User: The target is an archaeal HTH marR-type domain-containing protein.

Target sequence: MKKRESLVLDEKDDKAVQIFTDLGMPKNMAKTLLYLSQVPECKSVDIEQCANMRQPEVSNTINELRRRGWVKKRDLKKKSKGRPIHIYKPTTNLSEIIKTFEQEKLKEIECVKNDISELKNIIASR

Starting nanobody, numbered sequentially along the chain: QVQLVESGGGLVQAGGSLRLSCAASERLFGIRAYGWFRQAPGKEREFVAAINLVLDTTDYADSVKGRFTISRDNNKNTISLQMNSLKPEDTAVYYCAAGSRSSFIGLEEYYNHWGQGTQVTVSS

Modelled complex:
């Protein structure tokens, strides 16, 4: 398992981001997933820097990833006064996330096939 | 063109309940998700709840889990949001939305049809 922290995605990562985007994943989300797959955990500032995202964009992206069950949050309580530090961690590896994404896309394709079949039936009944 | 219309907003005391409804002016085809979003004064619009019609799942923002329930009327074209245990923080304009994508339904850019919004005000 790689434990590298990188400020710049490599060429393979860039290609993966493009493929995710072509399949309907937001670009910021794809970048965030690729970064998270390369570290055991992180803070929001790490995502800001690595994915070149502003804090509101990080928050929106992380909240969606948490809703999908791909990222979890824990709060690290400071000894001094202040807000808890939010720590984000992938719930599974990228391979499992891709399997889930694939299953969702295949269900969408089934819906498209059903719509086309219905259209053919309507036209045939004229 | 398709128009979404929200109803059921109003003024309610903290701890109370409201039920929002959303109806389309015409039958919608190719819809894969319905969602509710809200915008408080001076804040960005935020996700509240969604129903994924492809996966047959529902999803909620953390701030409303356990208090709000999104549902779809089997007679079609009507989506509801039951809001219980309302708090002053829930005060906002609530928007209904419908989209042709079933992925990442917590993101407002994936919705093609929007209502004009209905005001919900929760007083203490």
């Amino acid at each position: 398992m790689k434990k590298r922290e990188s400020l710049v995605l490599d060429e393979k990562d860039d290609k993966a981001v493009q493929i995710f985007t072509d399949l309907g994943m937001p670009k910021n989300m794809a970048k965030t997933l690729l970064y998270l797959s390369q570290v055991p955990e992180c803070k929001s500032v790490d995502i800001e820097q690595c994915a070149n995202m502003r804090q509101p964009e990080v928050s929106n992206t992380i909240n969606e990833l948490r809703r999908r069950g791909w990222v979890k949050k824990r709060d690290l309580k400071k000894k001094s006064k202040g807000r808890p530090i939010h720590i984000y961690k992938p719930t599974t590896n990228l391979s499992e996330i891709i399997k889930t994404f694939e299953q969702e896309k295949l269900k969408e394709i089934e819906c498209v096939k059903n719509d086309i079949s219905e259209l053919k039936n309507i036209i045939a009944s004229r | 063109q398709v128009q979404l219309v929200e109803s059921g907003g109003g003024l309610v005391q903290a701890g109370g309940s409201l039920r929002l409804s959303c109806a389309a002016s015409e039958r919608l085809f190719g819809i894969r998700a319905y969602g509710w979003f809200r915008q408080a004064p001076g804040k960005e619009r935020e996700f509240v709840a969604a129903i994924n019609l492809v996966l047959d799942t529902t999803d909620y923002a953390d701030s409303v889990k356990g208090r709000f329930t999104i549902s779809r009327d089997n007679n079609k074209n009507t989506i509801s949001l039951q809001m219980n245990s309302l708090k002053p923080e829930d005060t906002a304009v609530y928007y209904c939305a419908a989209g042709s994508r079933s992925s990442f339904i917590g993101l407002e850019e994936y919705y093609n049809h929007w209502g004009q919004g209905t005001q919900v005000t929760v007083s203490s």

Reply: The structures here are computed, and every verdict on binding is drawn from their modelled interfaces rather than from measurement.

User: What happens with V54S and D59N in the binder's CDR2?

Reply: V54 rests against the target's K107 and C111, while D59 forms a salt bridge with its R67. The candidate is predicted to bind worse, and the starting sequence remains the parent. No reliable pose emerges. Losing a nonpolar contact or a charge pair could each be responsible.

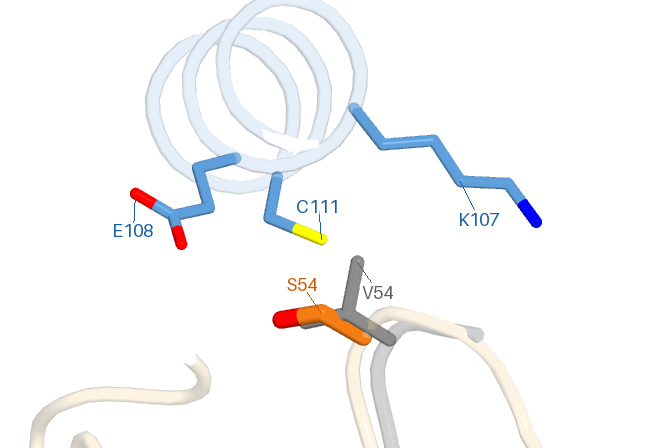
The V54S site beside K107, E108 and C111, with the old side chain gray, the new one orange and target residues blue. Here and below, any dashes link polar atoms that lie close in one sampled model; the text follows the consensus of the predictions, so the two can differ.

User: What about G106H in CDR3?

Reply: G106 hydrogen-bonds through its backbone to the target's E64. With histidine there, predicted binding is worse, and the model cannot place the binder with confidence. Glycine has no side chain and allows unusual backbone angles, so histidine may crowd the site or bend the loop.

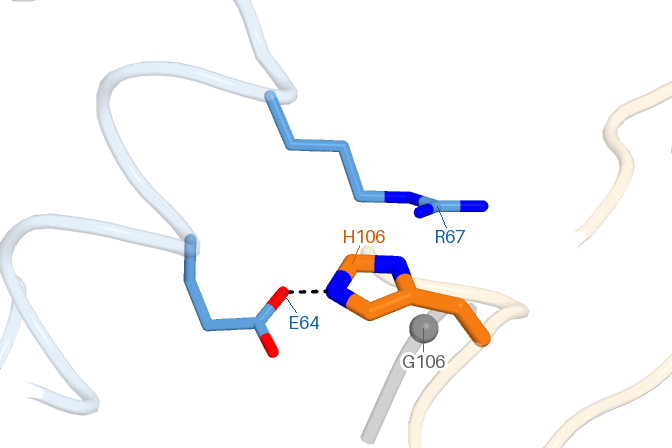
G106H beside the target's E64 and R67.

User: How do D59P and R101Y fare together?

Reply: D59 pairs with the target's R67, and R101 in CDR3 only grazes its G24. This candidate is predicted to bind better and becomes the parent sequence. P59 just brushes R67, Y101 lightly touches the target's E108, and the binder's S103 loses its hydrogen bond to E108. These contacts don't explain the gain, though they suggest the salt bridge at 59 is dispensable.

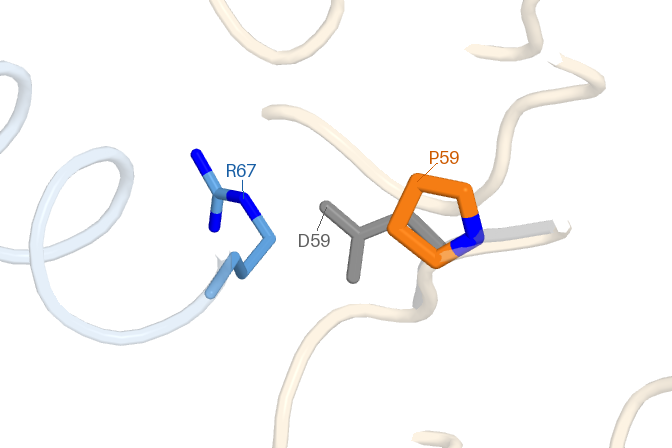
D59P beside the target's R67.

User: And F104L with G106M?

Reply: The binder's F104 sits in a pocket formed by the target's M25, P26, M29, E64, R68, W70 and F101, and G106 bonds to E64. The pair is predicted to bind far worse, with no trustworthy pose. Leucine may underfill the pocket, methionine may crowd position 106, or both.

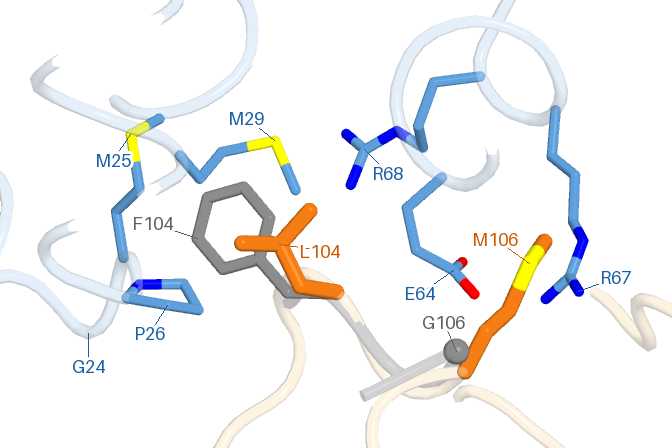
F104L and G106M among the target's G24, M25, P26, M29, E64, R67 and R68.

User: What do G106D and Y110F do?

Reply: G106 has its backbone bond to E64, while Y110 in CDR3 lies against the target's P26 and hydrogen-bonds to the backbone of G24. Binding is predicted to be worse. D106 forms salt bridges with the target's R67 and R68, and F110 touches G24 and P26 without the hydrogen bond. The binder's F104 gains G24, but it and I105 lose their hold on E64, and the binder's D62 loses its salt bridge to R66. The new charge pairs apparently fail to repay those losses.

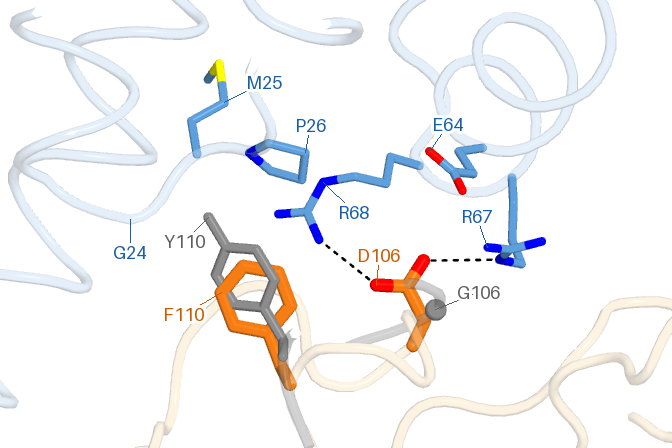
Y110F and G106D near the target's G24, M25, P26, E64, R67 and R68.

User: Does S103T change anything?

Reply: S103 in CDR3 only skims the target's F101, E104 and E108. Predicted binding is about the same, so the parent sequence stays. T103 settles against F101, but one extra methyl group probably buries too little surface to matter.

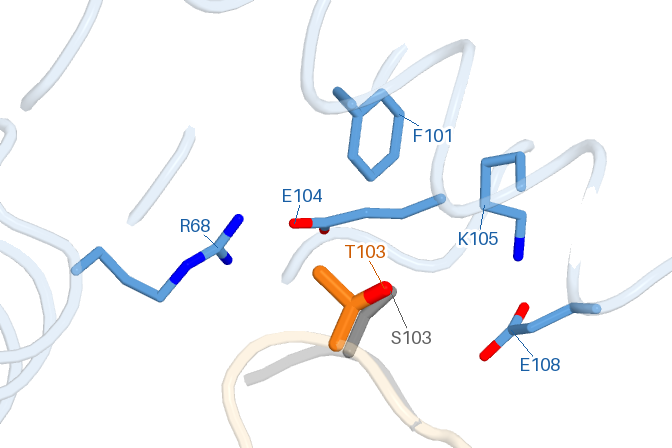
S103T near the target's R68, F101, E104, K105 and E108.

User: What about L55E with Y101R?

Reply: L55 in CDR2 leans on the target's E104 and K107, and the binder's Y101 just reaches E108. The candidate is predicted to bind worse, and its placement is uncertain. Glutamate puts a negative charge near the target's E104 where a nonpolar side chain was, which may be costly. Restoring arginine at 101 could also undo some of the earlier gain.

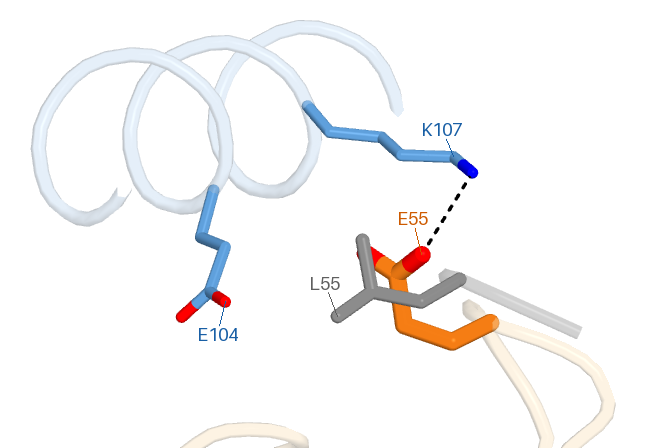
L55E beside the target's E104 and K107.

User: How does F104Y do?

Reply: F104 occupies the pocket lined by the target's M25, P26, M29 and W70. Tyrosine is predicted to bind worse, and no dependable pose is found. The only addition is a hydroxyl, which suggests the pocket lacks either room or a hydrogen-bonding partner for it.

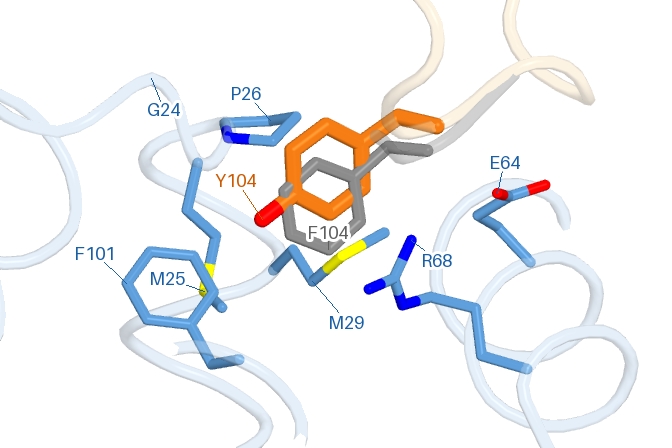
F104Y among the target's G24, M25, P26, M29, E64, R68 and F101.

User: And I105L with L107Q, both in CDR3?

Reply: I105 bonds to the target's E64 through its backbone, and L107 contacts P26, N60 and E64. The prediction shows essentially no change in binding, and neither mutation is kept. L105 retains the backbone bond, while Q107 hydrogen-bonds to N60 and E64. Polar contacts seem to replace nonpolar ones at about equal value.

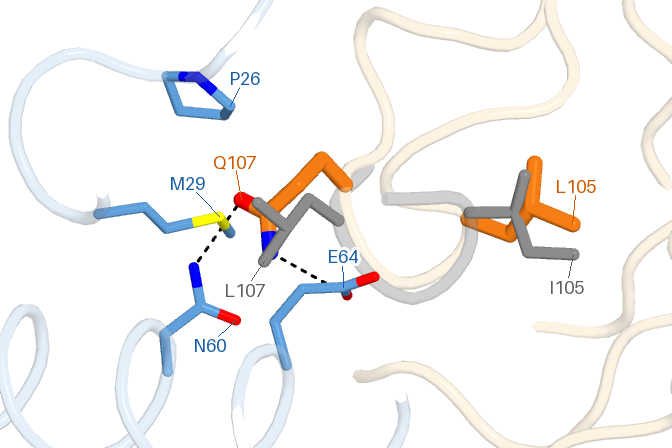
L107Q and I105L near the target's P26, M29, N60 and E64.

User: What comes of G30D and F104M?

Reply: G30 in CDR1 has only a faint contact with the target's D115, and F104 fills the pocket. Far worse binding is predicted, without a credible pose. Flexible methionine may be a poor substitute for a flat ring, and D30 could repel D115, but their effects can't be separated.

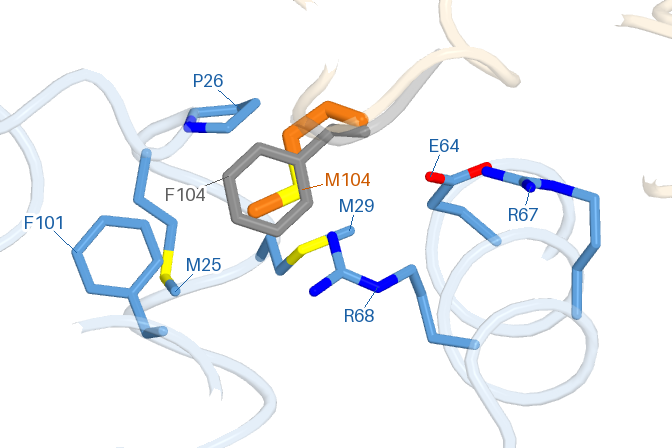
F104M among the target's M25, P26, M29, E64, R67, R68 and F101.

User: What about S102Y and S103M in CDR3?

Reply: Both serines lightly touch the target's E108, and S103 also skims its F101 and E104. This candidate is predicted to bind far better and becomes the parent sequence. Y102 lies against E108 and hydrogen-bonds to it. M103 reaches the target's G24, F101 and K105, and its backbone bonds to R68. The binder's R27 and F29 now engage E118 and its V54 meets E108, although its F104, I105 and L107 each give up some contact. The larger side chains probably fill space the serines left empty, but neither can take the credit alone.

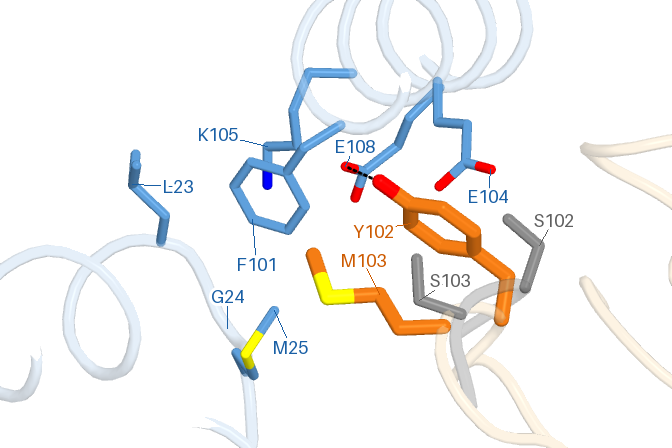
S103M and S102Y near the target's L23, G24, M25, F101, E104, K105 and E108.

User: How do Y102K and F104I fare?

Reply: Y102 holds the target's E108, and F104 sits in its pocket, now also touching L65. The pair is predicted to bind far worse, and the model settles on no clear pose. Lysine could in principle pair with E108, but both aromatic rings are gone, and branched isoleucine probably fits the pocket poorly.

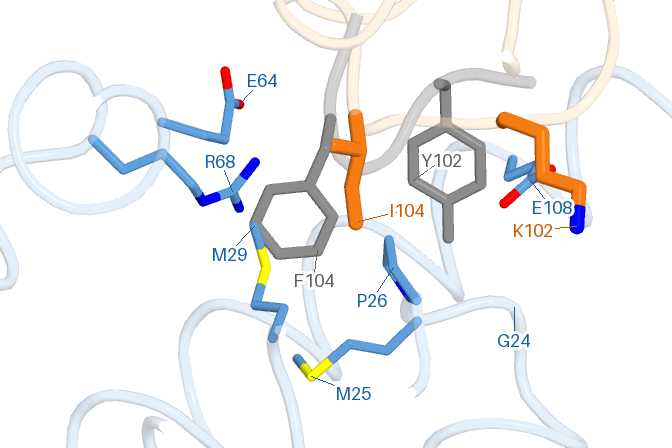
F104I and Y102K near the target's G24, M25, P26, M29, E64, R68 and E108.

User: What does I105Q do?

Reply: In the current parent, I105 hardly contacts the target's E64. Glutamine is predicted to bind better, and this candidate becomes the parent sequence. Q105 restores the backbone hydrogen bond to E64. The binder's Y102 gains the target's E104, M103 gains M25 and L107 gains M29, while Y102 loses its hydrogen bond to E108 and M103 leaves K105. Since the new bond uses the backbone, glutamine may help indirectly by letting the loop settle differently.

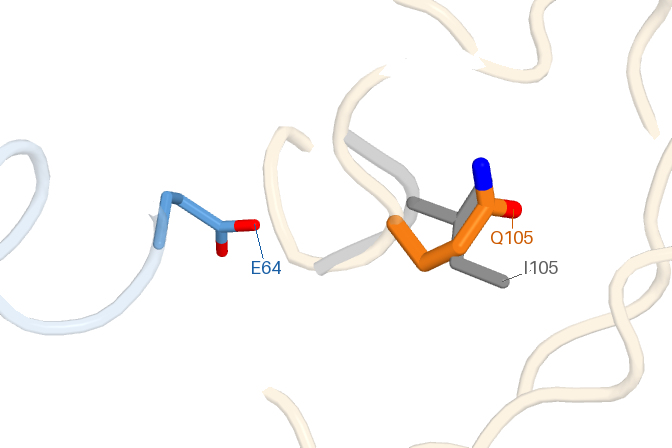
I105Q beside the target's E64.

User: And Y101S?

Reply: The binder's Y101 now lies against the target's P26 and hydrogen-bonds to the backbone of G24. With serine, the candidate is predicted to bind worse. S101 makes no lasting contact, and although the binder's Y110 takes over the bond to G24, F104 loses L65 and L107 loses M29. Serine is probably too short to cover this patch and brace the loop.

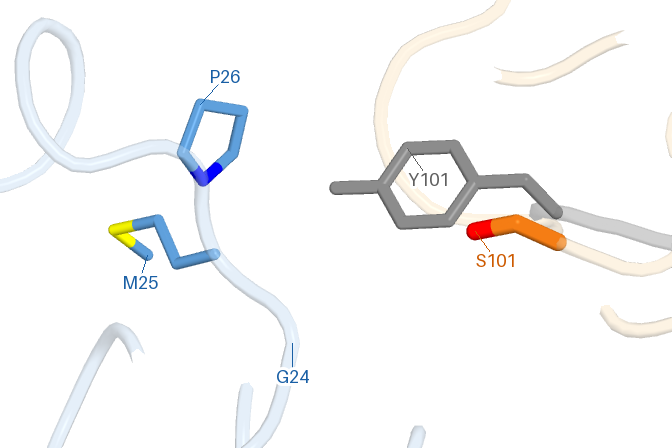
Y101S near the target's G24, M25 and P26.

User: What happens with Y102D and G106Y?

Reply: Y102 lies along the target's E104, K105 and E108, and G106 keeps its backbone bond to E64. Predicted binding is far worse, and no convincing pose appears. Aspartate brings a negative charge near the target's glutamates, while tyrosine adds bulk at the glycine site. Either could disrupt the fit.

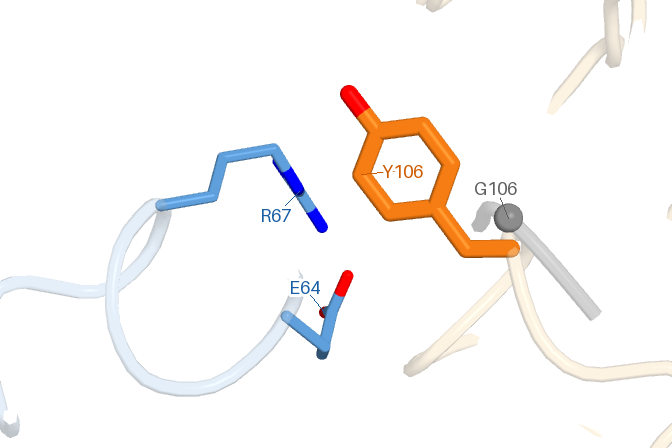
G106Y beside the target's E64 and R67.

User: What about G106D by itself?

Reply: It again replaces the glycine whose backbone bonds to the target's E64. The candidate is predicted to bind far worse. D106 forms a salt bridge with R67 but sits close to the like-charged E64. The binder's R32 and V54 shift from the target's C111 and K107 toward E108 and E104, Y102 bonds to E104, and framework residue F47 loses R67. Repulsion may contribute, but every substitution at 106 appears in a poorer candidate, which points to a broader need for glycine's size or flexibility.

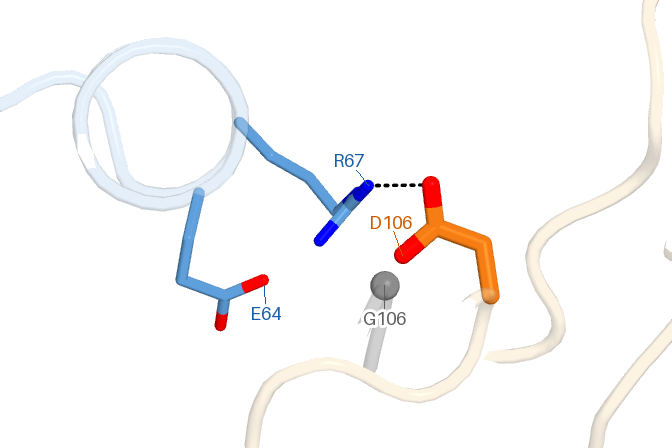
G106D beside the target's E64 and R67.

User: And Y102F with F104L?

Reply: Y102 rests on the target's E104, K105 and E108, and F104 fills the pocket. Together the mutations are predicted to bind far worse. F102 keeps the tyrosine's contacts, but L104 no longer reaches the target's M25, L65 or W70. The binder's M103 also loses G24 and M25 and its R32 loses C111, while L107 gains N60. An underfilled pocket is the likelier cause, though the missing hydroxyl at 102 may contribute.

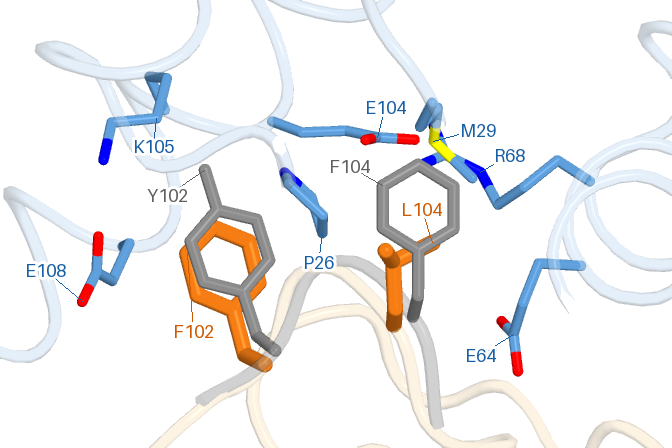
F104L and Y102F near the target's P26, M29, E64, R68, E104, K105 and E108.

User: Which design is best overall, and what does this target want?

Reply: The best carries D59P, R101Y, S102Y, S103M and I105Q. It is predicted to bind far better than the start, with a confidently modelled interface.

Final sequence: QVQLVESGGGLVQAGGSLRLSCAASERLFGIRAYGWFRQAPGKEREFVAAINLVLDTTPYADSVKGRFTISRDNNKNTISLQMNSLKPEDTAVYYCAAGSYYMFQGLEEYYNHWGQGTQVTVSS

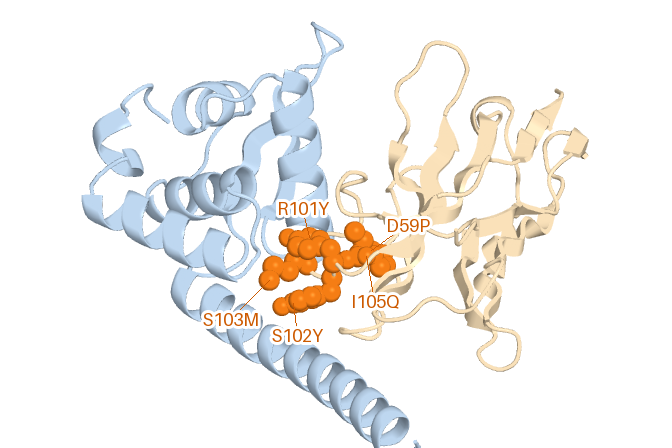
The final complex, with the target pale blue, the binder pale orange and side chains that differ from the start as orange spheres.

The predictions favor an interface carried by CDR3, with phenylalanine at 104 in the pocket around the target's M25, P26, M29, L65 and W70. Beside it they favor large side chains: tyrosine at 101 against G24 and P26, tyrosine at 102 along E104, K105 and E108, and methionine at 103 reaching M25 and F101. Glutamine at 105 and glycine at 106 present the backbone to the target's E64, while position 107 appears to accept leucine or glutamine.

Around that core, the favored design keeps nonpolar V54 and L55 against the target's helix at E104 to E108, F47 against R67, and salt bridges from the binder's R27, R32 and D62 to the target's E118, D115 and R66. The predictions argue against replacing F104 or G106, shrinking Y101, or placing acidic side chains near the target's own, even when a new salt bridge is on offer.